# Notebook: a minibinder against a MarR family transcriptional regulator

The target is a MarR family transcriptional regulator from Pseudomonadota; the sequence used may be a single domain of it.

Target sequence: MARSPTSKTAQPTSARTSAPAGVSLSAAEAQVESLLRNFRLEEVPSHLLRRAHFKAEEIFAATFAGEGVTPRQKAALVLLYQEPGLSQNSLAERLAMDRNTVAEMVRRMHGGGLIERRPSPTDARAYQLYVAPAGLELLCRVMPRDVVVEDQLLARLPEEYRGLFVKCLRMIAESGNETEASKPD

Starting design, a 71-residue minibinder: MAELTPEERAKRRRQLAVAFRSQRIVIRLAYDIDLSPEETEALKQELEDLAKANPDEPLFRRRYERLIRRS

Modelled complex:
Amino acid sequence: MARSPTSKTAQPTSARTSAPAGVSLSAAEAQVESLLRNFRLEEVPSHLLRRAHFKAEEIFAATFAGEGVTPRQKAALVLLYQEPGLSQNSLAERLAMDRNTVAEMVRRMHGGGLIERRPSPTDARAYQLYVAPAGLELLCRVMPRDVVVEDQLLARLPEEYRGLFVKCLRMIAESGNETEASKPD
Amino acid sequence: MAELTPEERAKRRRQLAVAFRSQRIVIRLAYDIDLSPEETEALKQELEDLAKANPDEPLFRRRYERLIRRS
Repeated sequence: MARSPTSKTAQPTSARTSAPAGVSLSAAEAQVESLLRNFRLEEVPSHLLRRAHFKAEEIFAATFAGEGVTPRQKAALVLLYQEPGLSQNSLAERLAMDRNTVAEMVRRMHGGGLIERRPSPTDARAYQLYVAPAGLELLCRVMPRDVVVEDQLLARLPEEYRGLFVKCLRMIAESGNETEASKPD
Repeated sequence: MAELTPEERAKRRRQLAVAFRSQRIVIRLAYDIDLSPEETEALKQELEDLAKANPDEPLFRRRYERLIRRS
């Protein structure tokens, strides 16, 4: 009794052909496998942006080793220095961060003495956020060296690409924002 | 707990204002390919004026000297 192809594969037609091993997959399964073999995550632009972001965080951590500040905490301190009294929700919006994530970060920064909270005079359920003396001192140590992170990140590029890369990043980051958040003249 | 005196706080705020302003100028001079020659010269002059007005600021040491003197 001749053995038919595997019970789940293409019908007897595979028994009439001298097909190589692996031809027994259904047409749909073969198409999916082909598409997946040609897909390379490392070539996807949005994944490359994510990898580049992690590289920037790695450089930041090396540059400011011993300061115990993250890029997000530094950004929060910068915003609160420029706009004292921002609410926690306003801070989350400005940082493009999830509100729960910002709430945890604010709690840690307050517990670490980097920021102060004061009750809002117009909303008893809210706090206004301020840079504390230790946060001010940290900014004074970090901000003069902050450009080192950007220079080290971009030094990975040929010099002629660096300005174009920054321009492209700005165009991507700002597209659509002007239609939603732009102010009329 | 050690608190900053009003004078110490004012000094820190001046240091930060200088740092923020100089960082913006340095980043633009280094990476903004859309600057006109006029904008470039204005930014260089602004950075030079800022350095002259703040001679004791550490951030104007060697790391920024090329942008101040040249570009």

Every structure and outcome below was computed, not measured, so the binding effects, however plausible, remain predictions.

## Round 1: Phe20His

The swap was Phe20His, in the binder's first helix. It was predicted to be harmful, and the starting design stayed on as the parent. Phe20 had rested against the target's Val78, Tyr81 and Met143; His20 kept only Met143. Nearby, the binder's Gln23 gave up its hydrogen bond to the target's Asp146. Its side chain bonded instead to the backbone of Pro144 and Val147, and it also touched Val147. Those gains did not make up the difference. The likely reason is polarity: histidine's ring is a poorer match than phenylalanine's for a mostly greasy patch.

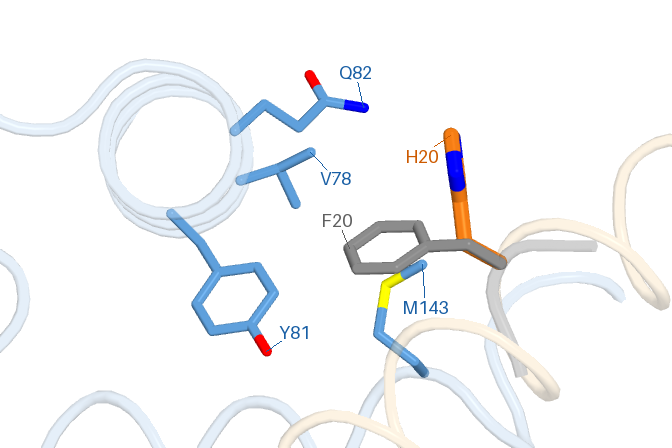
Close-up of Phe20His, with the old side chain in gray, the new one in orange, and the target's Val78, Tyr81, Gln82 and Met143 in blue. Throughout, dashed lines are the polar contacts of just the one model drawn; the text follows the consensus of the predictions, so the two can differ.

## Round 2: Tyr64Val

Here Tyr64, in the binder's third helix, became valine. The swap was predicted to be harmless, with no real change either way, and the parent was kept. Tyr64 had made no lasting contact with the target, and neither did Val64. With no contact at stake, even a large cut in side-chain size probably had little to act on.

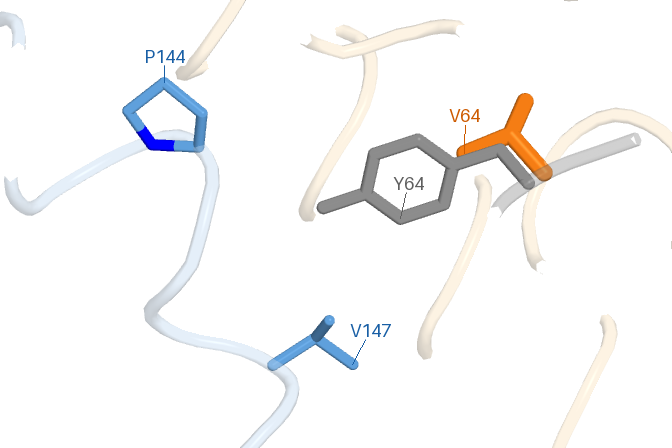
Close-up of Tyr64Val beside the target's Pro144 and Val147.

## Round 3: Phe20Arg

Phe20Arg returned to the first helix. This swap was predicted to be severely harmful, a much larger drop than histidine gave at the same position, and it was not carried forward. The parent's Phe20 touched the target's Val78, Tyr81 and Met143. With Arg20, the model could not place the complex reliably, so there are no new contacts to compare. A plausible reading is that a positive charge sits badly among these largely greasy neighbors.

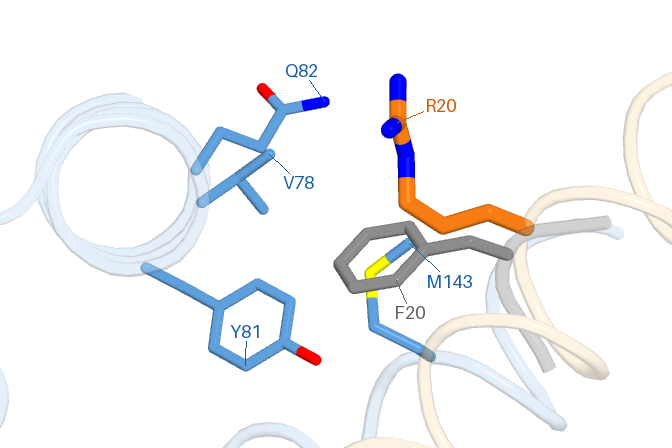
Close-up of Phe20Arg near the target's Val78, Tyr81, Gln82 and Met143.

## Round 4: Leu16Glu and Ile27Ala

Two first-helix swaps were made together, Leu16Glu and Ile27Ala. The pair was predicted to be severely harmful, so the parent did not change. Leu16 had been in contact with the target's Tyr81, Leu139, Cys140 and Met143, while Ile27 had lain against Val147 and Glu150. Once again the model gave no trustworthy placement for the changed side chains. The pair put a charge where there had been a greasy side chain and shrank another, which probably weakened the helix's hold. How much each swap contributed cannot be told.

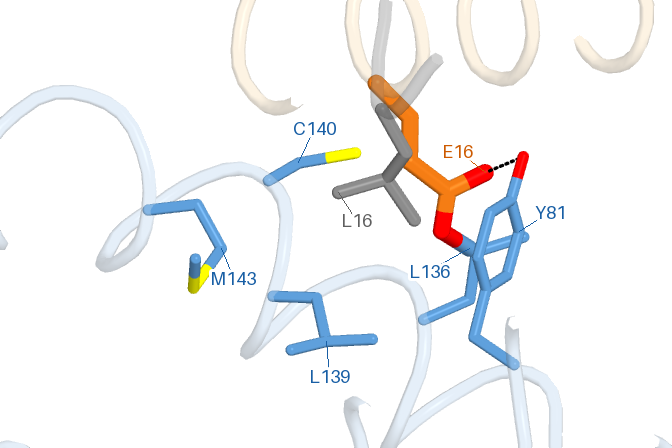
Close-up of Leu16Glu near the target's Tyr81, Leu136, Leu139, Cys140 and Met143.

## Round 5: Arg63Asn

Arg63Asn, in the third helix, was predicted to be harmless, and the parent held its place. Both the arginine and the asparagine only grazed the target's Pro144 and Val147. Elsewhere, the binder's Leu59 came to touch the target's Arg145 and its Phe60 reached Pro144, yet the overall prediction did not move. Since Arg63 had so slight a contact to lose, trading it for a smaller polar residue probably cost little.

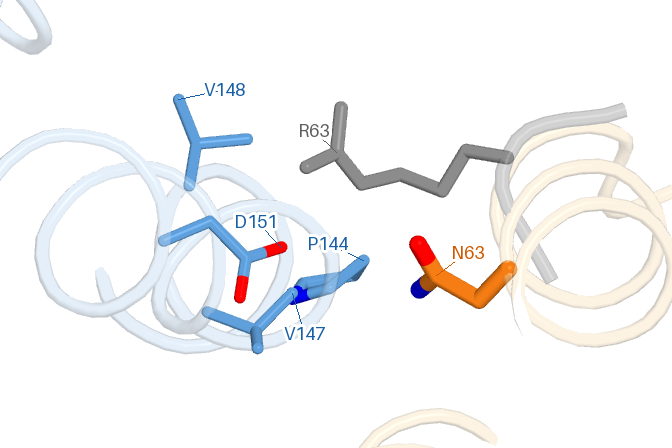
Close-up of Arg63Asn near the target's Pro144, Val147, Val148 and Asp151.

## Round 6: Ala2Ile and Arg63Phe

This round joined Ala2Ile, in the binder's leading loop, with Arg63Phe in the third helix. Together they were predicted to be helpful, and the double variant became the parent. Ala2 had no lasting contact, whereas Ile2 settled against the target's Ala134. Phe63 made a firmer contact with Val147 than Arg63 had. The binder's Phe20 also reached the target's Gln82, although Tyr31 lost its hydrogen bond to Asp151. Larger greasy side chains probably covered more of the target's nonpolar surface, but the benefit cannot be divided between the two.

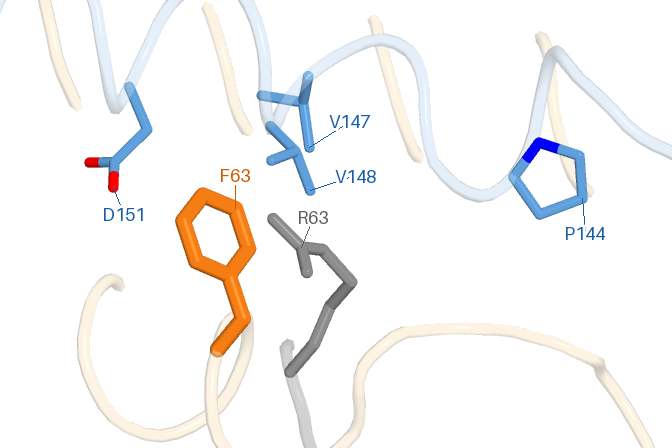
Close-up of Arg63Phe near the target's Pro144, Val147, Val148 and Asp151.

## Round 7: Gln23His

Gln23His, in the first helix, was made alone. It was predicted to be helpful and was carried forward as the new parent. Gln23 had been hydrogen-bonded to the target's Asp146. His23 kept that bond and also lay against both Asp146 and Val147. Histidine probably suits this spot because it is polar enough for the acid and has a ring broad enough to touch the valine beside it.

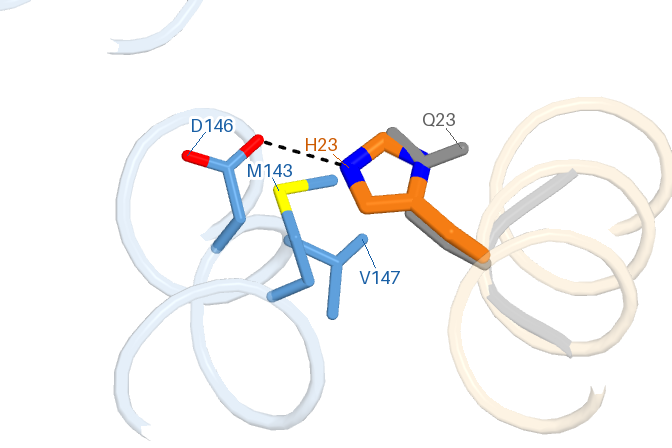
Close-up of Gln23His near the target's Met143, Asp146 and Val147.

## Round 8: Arg12Tyr and Leu59Arg

Arg12Tyr in the first helix was combined with Leu59Arg in the third. The prediction was harmful, and the parent stayed as it was. Arg12 had formed a salt bridge with the target's Glu137; Tyr12 kept the same neighbors, Leu136, Glu137 and Cys140, but had only a hydrogen bond to Glu137. Arg59 still touched Pro144 and Arg145, as Leu59 had, but now brought a like charge close to Arg145. Gains elsewhere, a Tyr31 hydrogen bond to Asp151 and an Asp34 contact with Lys167, did not compensate. Charge probably explains the loss, through a missing attraction, an added repulsion or both; the pair does not say which.

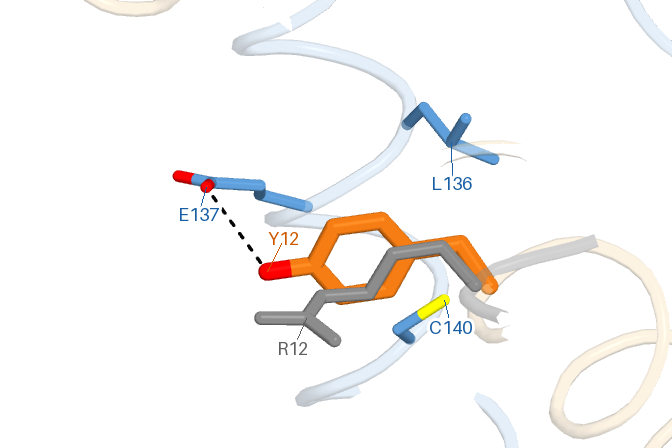
Close-up of Arg12Tyr near the target's Leu136, Glu137 and Cys140.

## Round 9: His23Met and Val26Ala

His23Met and Val26Ala, one helical turn apart in the first helix, were tried together. The pair was predicted to be severely harmful and was dropped. Met23 still touched the target's Asp146 but lost the hydrogen bond to it and the contact with Val147. Ala26 lost Val26's contact with Val147 as well. Other changes were mixed: Phe20 exchanged Gln82 for Tyr81, Arg13 lost its hydrogen bond to Tyr81, and Asp151 gained a hydrogen bond from Tyr31 and a salt bridge with Arg70. Losing a polar partner for Asp146 and greasy cover for Val147 probably hurt, in shares this round leaves open.

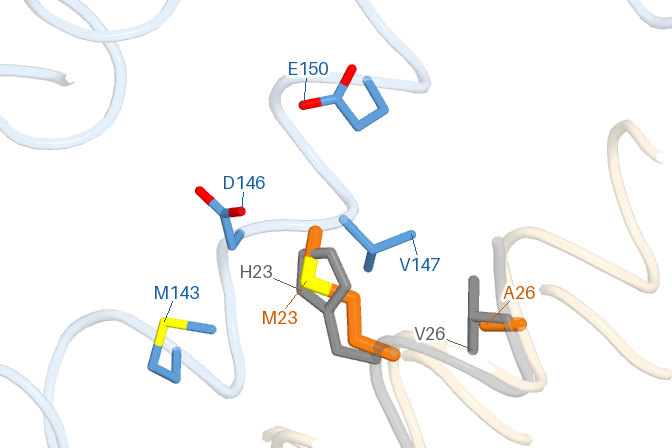
Close-up of His23Met and Val26Ala near the target's Met143, Asp146, Val147 and Glu150.

## Round 10: Val26Ala

Val26Ala was then tested without a partner. It was predicted to be harmful, though less so than the previous pair, and the parent remained. Val26 had touched the target's Val147; Ala26 made no lasting contact. Tyr31's new hydrogen bond to Asp151 did not rescue the design. Alanine is probably too small to fill valine's role. The deeper drop in round 9 suggests that His23Met added harm of its own, though it was never tried alone.

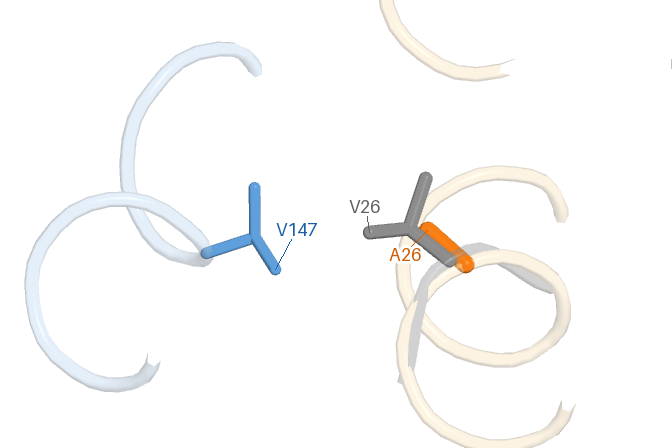
Close-up of Val26Ala beside the target's Val147.

## Round 11: Arg70Lys

Arg70Lys, near the end of the third helix, was predicted to be harmless, leaving the parent in place. Arg70 had formed a salt bridge with the target's Glu159, and Lys70 formed one too. Asp34 also gained contact with the target's Lys167, with no visible effect on the prediction. Keeping the positive charge was probably what mattered here.

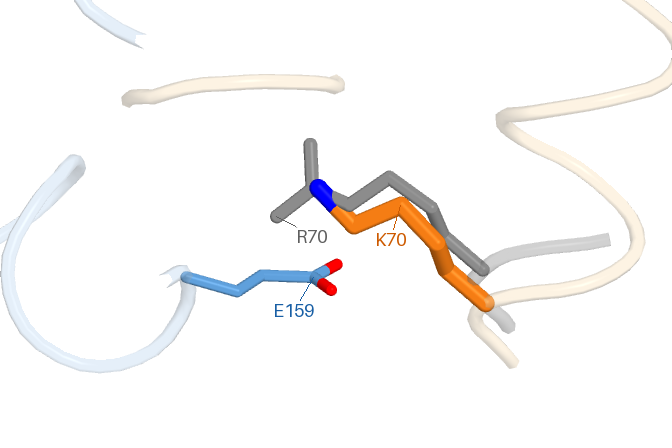
Close-up of Arg70Lys beside the target's Glu159.

## Round 12: Phe20Leu and Phe60Tyr

Phe20Leu in the first helix came with Phe60Tyr in the third. Together they were predicted to be harmless, and the parent was retained. Leu20 kept the target's Val78 and Met143 and touched Tyr81 in place of Gln82. Tyr60 brushed Pro144, which Phe60 had not steadily reached. Arg13 now used its backbone rather than its side chain to hydrogen-bond Tyr81, and also touched Leu136. Leu16 lost Cys140, while Tyr31 gained a hydrogen bond to Asp151. Leucine was probably tolerated because it is still greasy, although a small effect from either swap could be hidden by the other.

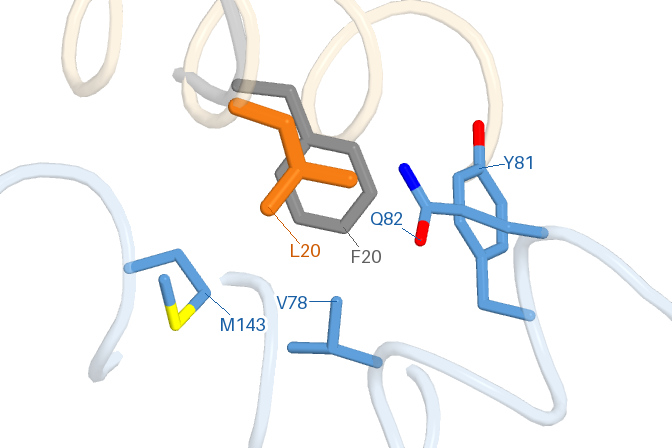
Close-up of Phe20Leu near the target's Val78, Tyr81, Gln82 and Met143.

## Round 13: Arg13Ser and Phe20Tyr

The swaps were Arg13Ser and Phe20Tyr, both in the first helix. They were predicted to be harmful as a pair, so neither was kept. Arg13's side chain had hydrogen-bonded the target's Tyr81; Ser13 made such a bond only through its backbone. Tyr20 kept Val78, Gln82 and Met143, added Tyr81, and gained a hydrogen bond from its side chain to the backbone of Val78. On contacts alone, Tyr20 looks no worse than Phe20, so they do not fully explain the drop. Losing arginine's long, charged side chain may have contributed, but that is unproven.

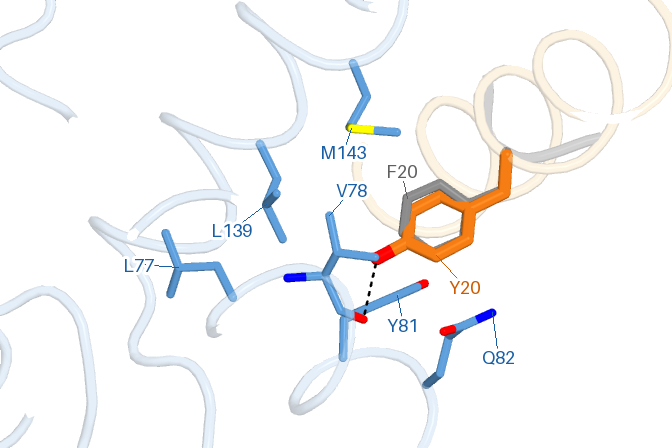
Close-up of Phe20Tyr near the target's Leu77, Val78, Tyr81, Gln82, Leu139 and Met143.

## Round 14: Glu57Gln and Arg70Lys

Glu57Gln, in the loop before the third helix, was paired with Arg70Lys. The combination was predicted to be harmless, and the parent carried on. Glu57 and Gln57 alike made only a glancing contact with the target's Pro144, and Lys70 again kept the salt bridge with Glu159. Proline carries no charge to answer glutamate's, which may be why neutralizing residue 57 made no difference.

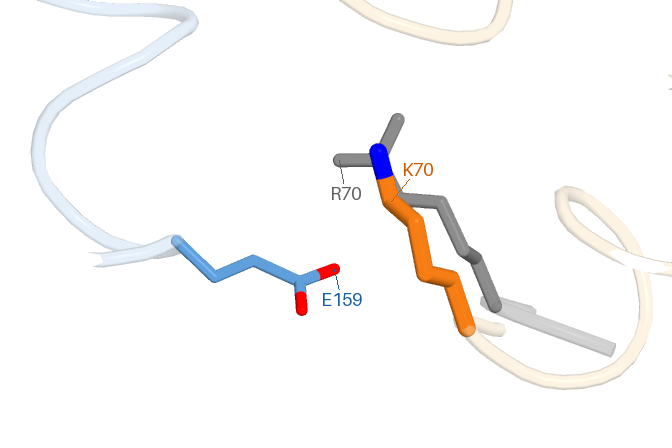
Close-up of Arg70Lys beside the target's Glu159.

## Round 15: Phe20Leu and Ala30Ser

Phe20Leu appeared again, this time with Ala30Ser, also in the first helix. The pair was predicted to be harmless and did not replace the parent. Leu20 once more held the target's Val78 and Met143 and took up Tyr81 instead of Gln82. Residue 30 had no lasting contact as alanine or as serine. The shifts at Arg13, Leu16 and Tyr31 matched those in round 12. This again fits the idea that a greasy side chain is what position 20 needs, aromatic or not.

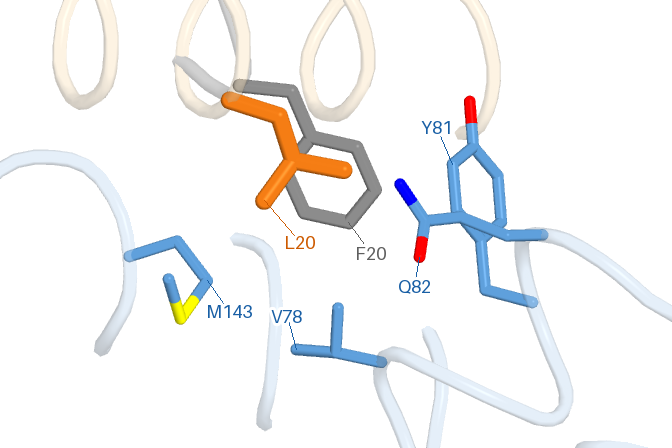
Close-up of Phe20Leu near the target's Val78, Tyr81, Gln82 and Met143.

## Round 16: Phe60Tyr and Arg70Lys

Phe60Tyr and Arg70Lys, both in the third helix, were combined. They were predicted to be helpful, and the design became the new parent. Phe60 had made no steady contact, whereas Tyr60 settled against the target's Pro144. Lys70 kept the salt bridge with Glu159. Glu57 also moved into firmer contact with Pro144, and Tyr31 gained a hydrogen bond to Asp151, while Arg13 lost its bond to Tyr81. Arg70Lys alone had been neutral, so the gain probably came from Tyr60's aromatic ring meeting the proline, or from the two swaps acting together. In round 12, where Tyr60 touched Pro144 only lightly, no gain appeared.

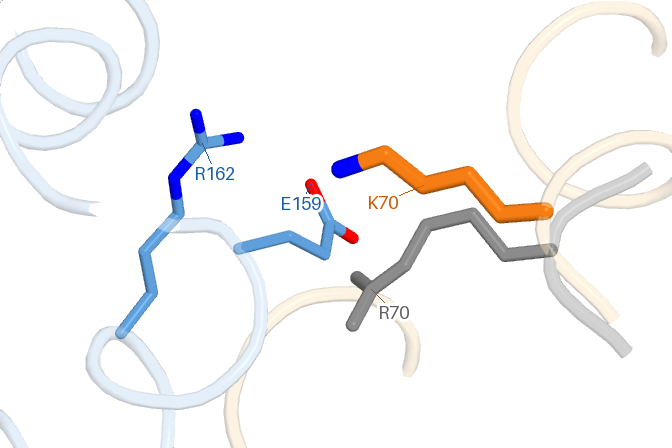
Close-up of Arg70Lys near the target's Glu159 and Arg162.

## Round 17: Asp56Ala and Glu57Gln

Two neighboring loop acids were replaced, through Asp56Ala and Glu57Gln. This was predicted to be harmless, and the parent was unchanged. Residue 56 made no lasting contact before or after, and Gln57 kept Glu57's contact with the target's Pro144. Arg13 regained its hydrogen bond to Tyr81 without shifting the overall prediction. Neither negative charge had a partner on the target, which is probably why both could go.

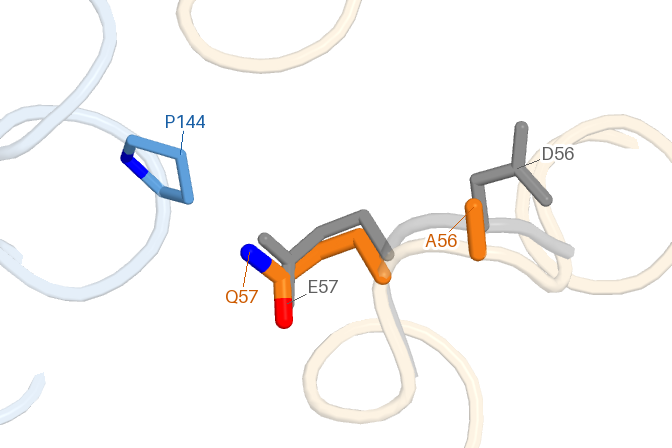
Close-up of Asp56Ala and Glu57Gln near the target's Pro144.

## Round 18: Ile2Ala and His23Gln

Ile2Ala in the leading loop and His23Gln in the first helix put back two residues of the starting design. The pair was predicted to be harmful, and the parent stood. Ile2 had touched the target's Pro133 and Ala134; Ala2 touched neither. Gln23 kept the hydrogen bond to Asp146 and the contact with Val147, but no longer lay against Asp146 itself. Phe20 gained Tyr81, while Phe63 lost Val148. Smaller side chains with less greasy or aromatic surface probably account for the loss, though the pair does not separate them.

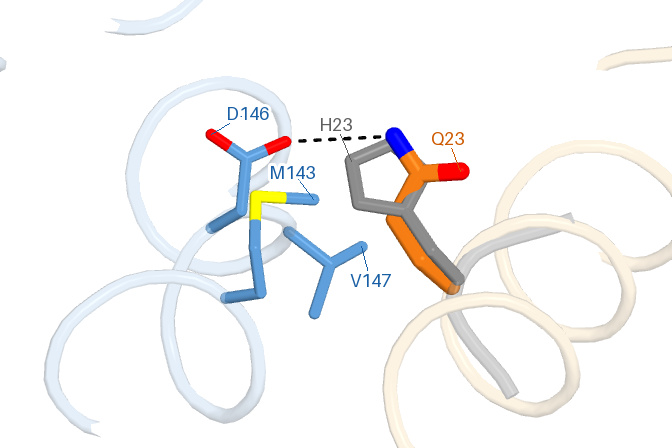
Close-up of His23Gln near the target's Met143, Asp146 and Val147.

## The final design

The best design was the parent set in round 16. It differs from the start by Ala2Ile, Gln23His, Phe60Tyr, Arg63Phe and Arg70Lys, and is predicted to bind far better than the starting design.

Final design: MIELTPEERAKRRRQLAVAFRSHRIVIRLAYDIDLSPEETEALKQELEDLAKANPDEPLYRRFYERLIRKS

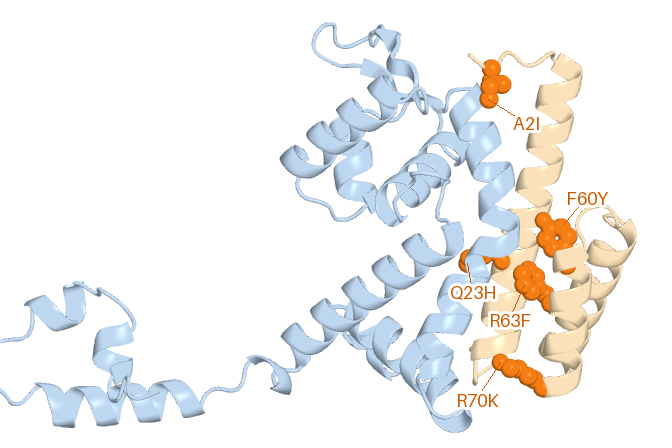
The whole final complex, with the target in pale blue, the binder in pale orange, and the side chains that differ from the start as orange spheres.

## What this target wants from a binder

The predictions favor a first helix with a greasy face turned to the target. Position 20, facing the target's Val78, Gln82 and Met143, is the best tested: phenylalanine served well, leucine held level in two pairings, and histidine and arginine were predicted to be harmful. Tyrosine there remains unresolved. Position 26 favors valine over alanine, to cover the target's Val147. Leu16 and Ile27 also look worth keeping greasy, but they were only changed together.

Position 23 favors a side chain that can both hydrogen-bond the target's Asp146 and lie against its surroundings. Histidine did this better than glutamine, and methionine was probably worse.

Around the target's Pro133, Ala134, Pro144 and Val147, the predictions favor added greasy or aromatic surface: isoleucine at position 2, phenylalanine at 63 and tyrosine at 60. Each of these came with a partner swap, so their separate worth is less certain.

Charge should match the target's own. A positive residue at position 70 suits Glu159, whether arginine or lysine, and Arg12 pairs with Glu137. A positive charge at position 59, close to the target's Arg145, is best avoided, although that warning rests on a paired swap. Positions 30, 56, 57 and 64 tolerated their swaps and offer more freedom.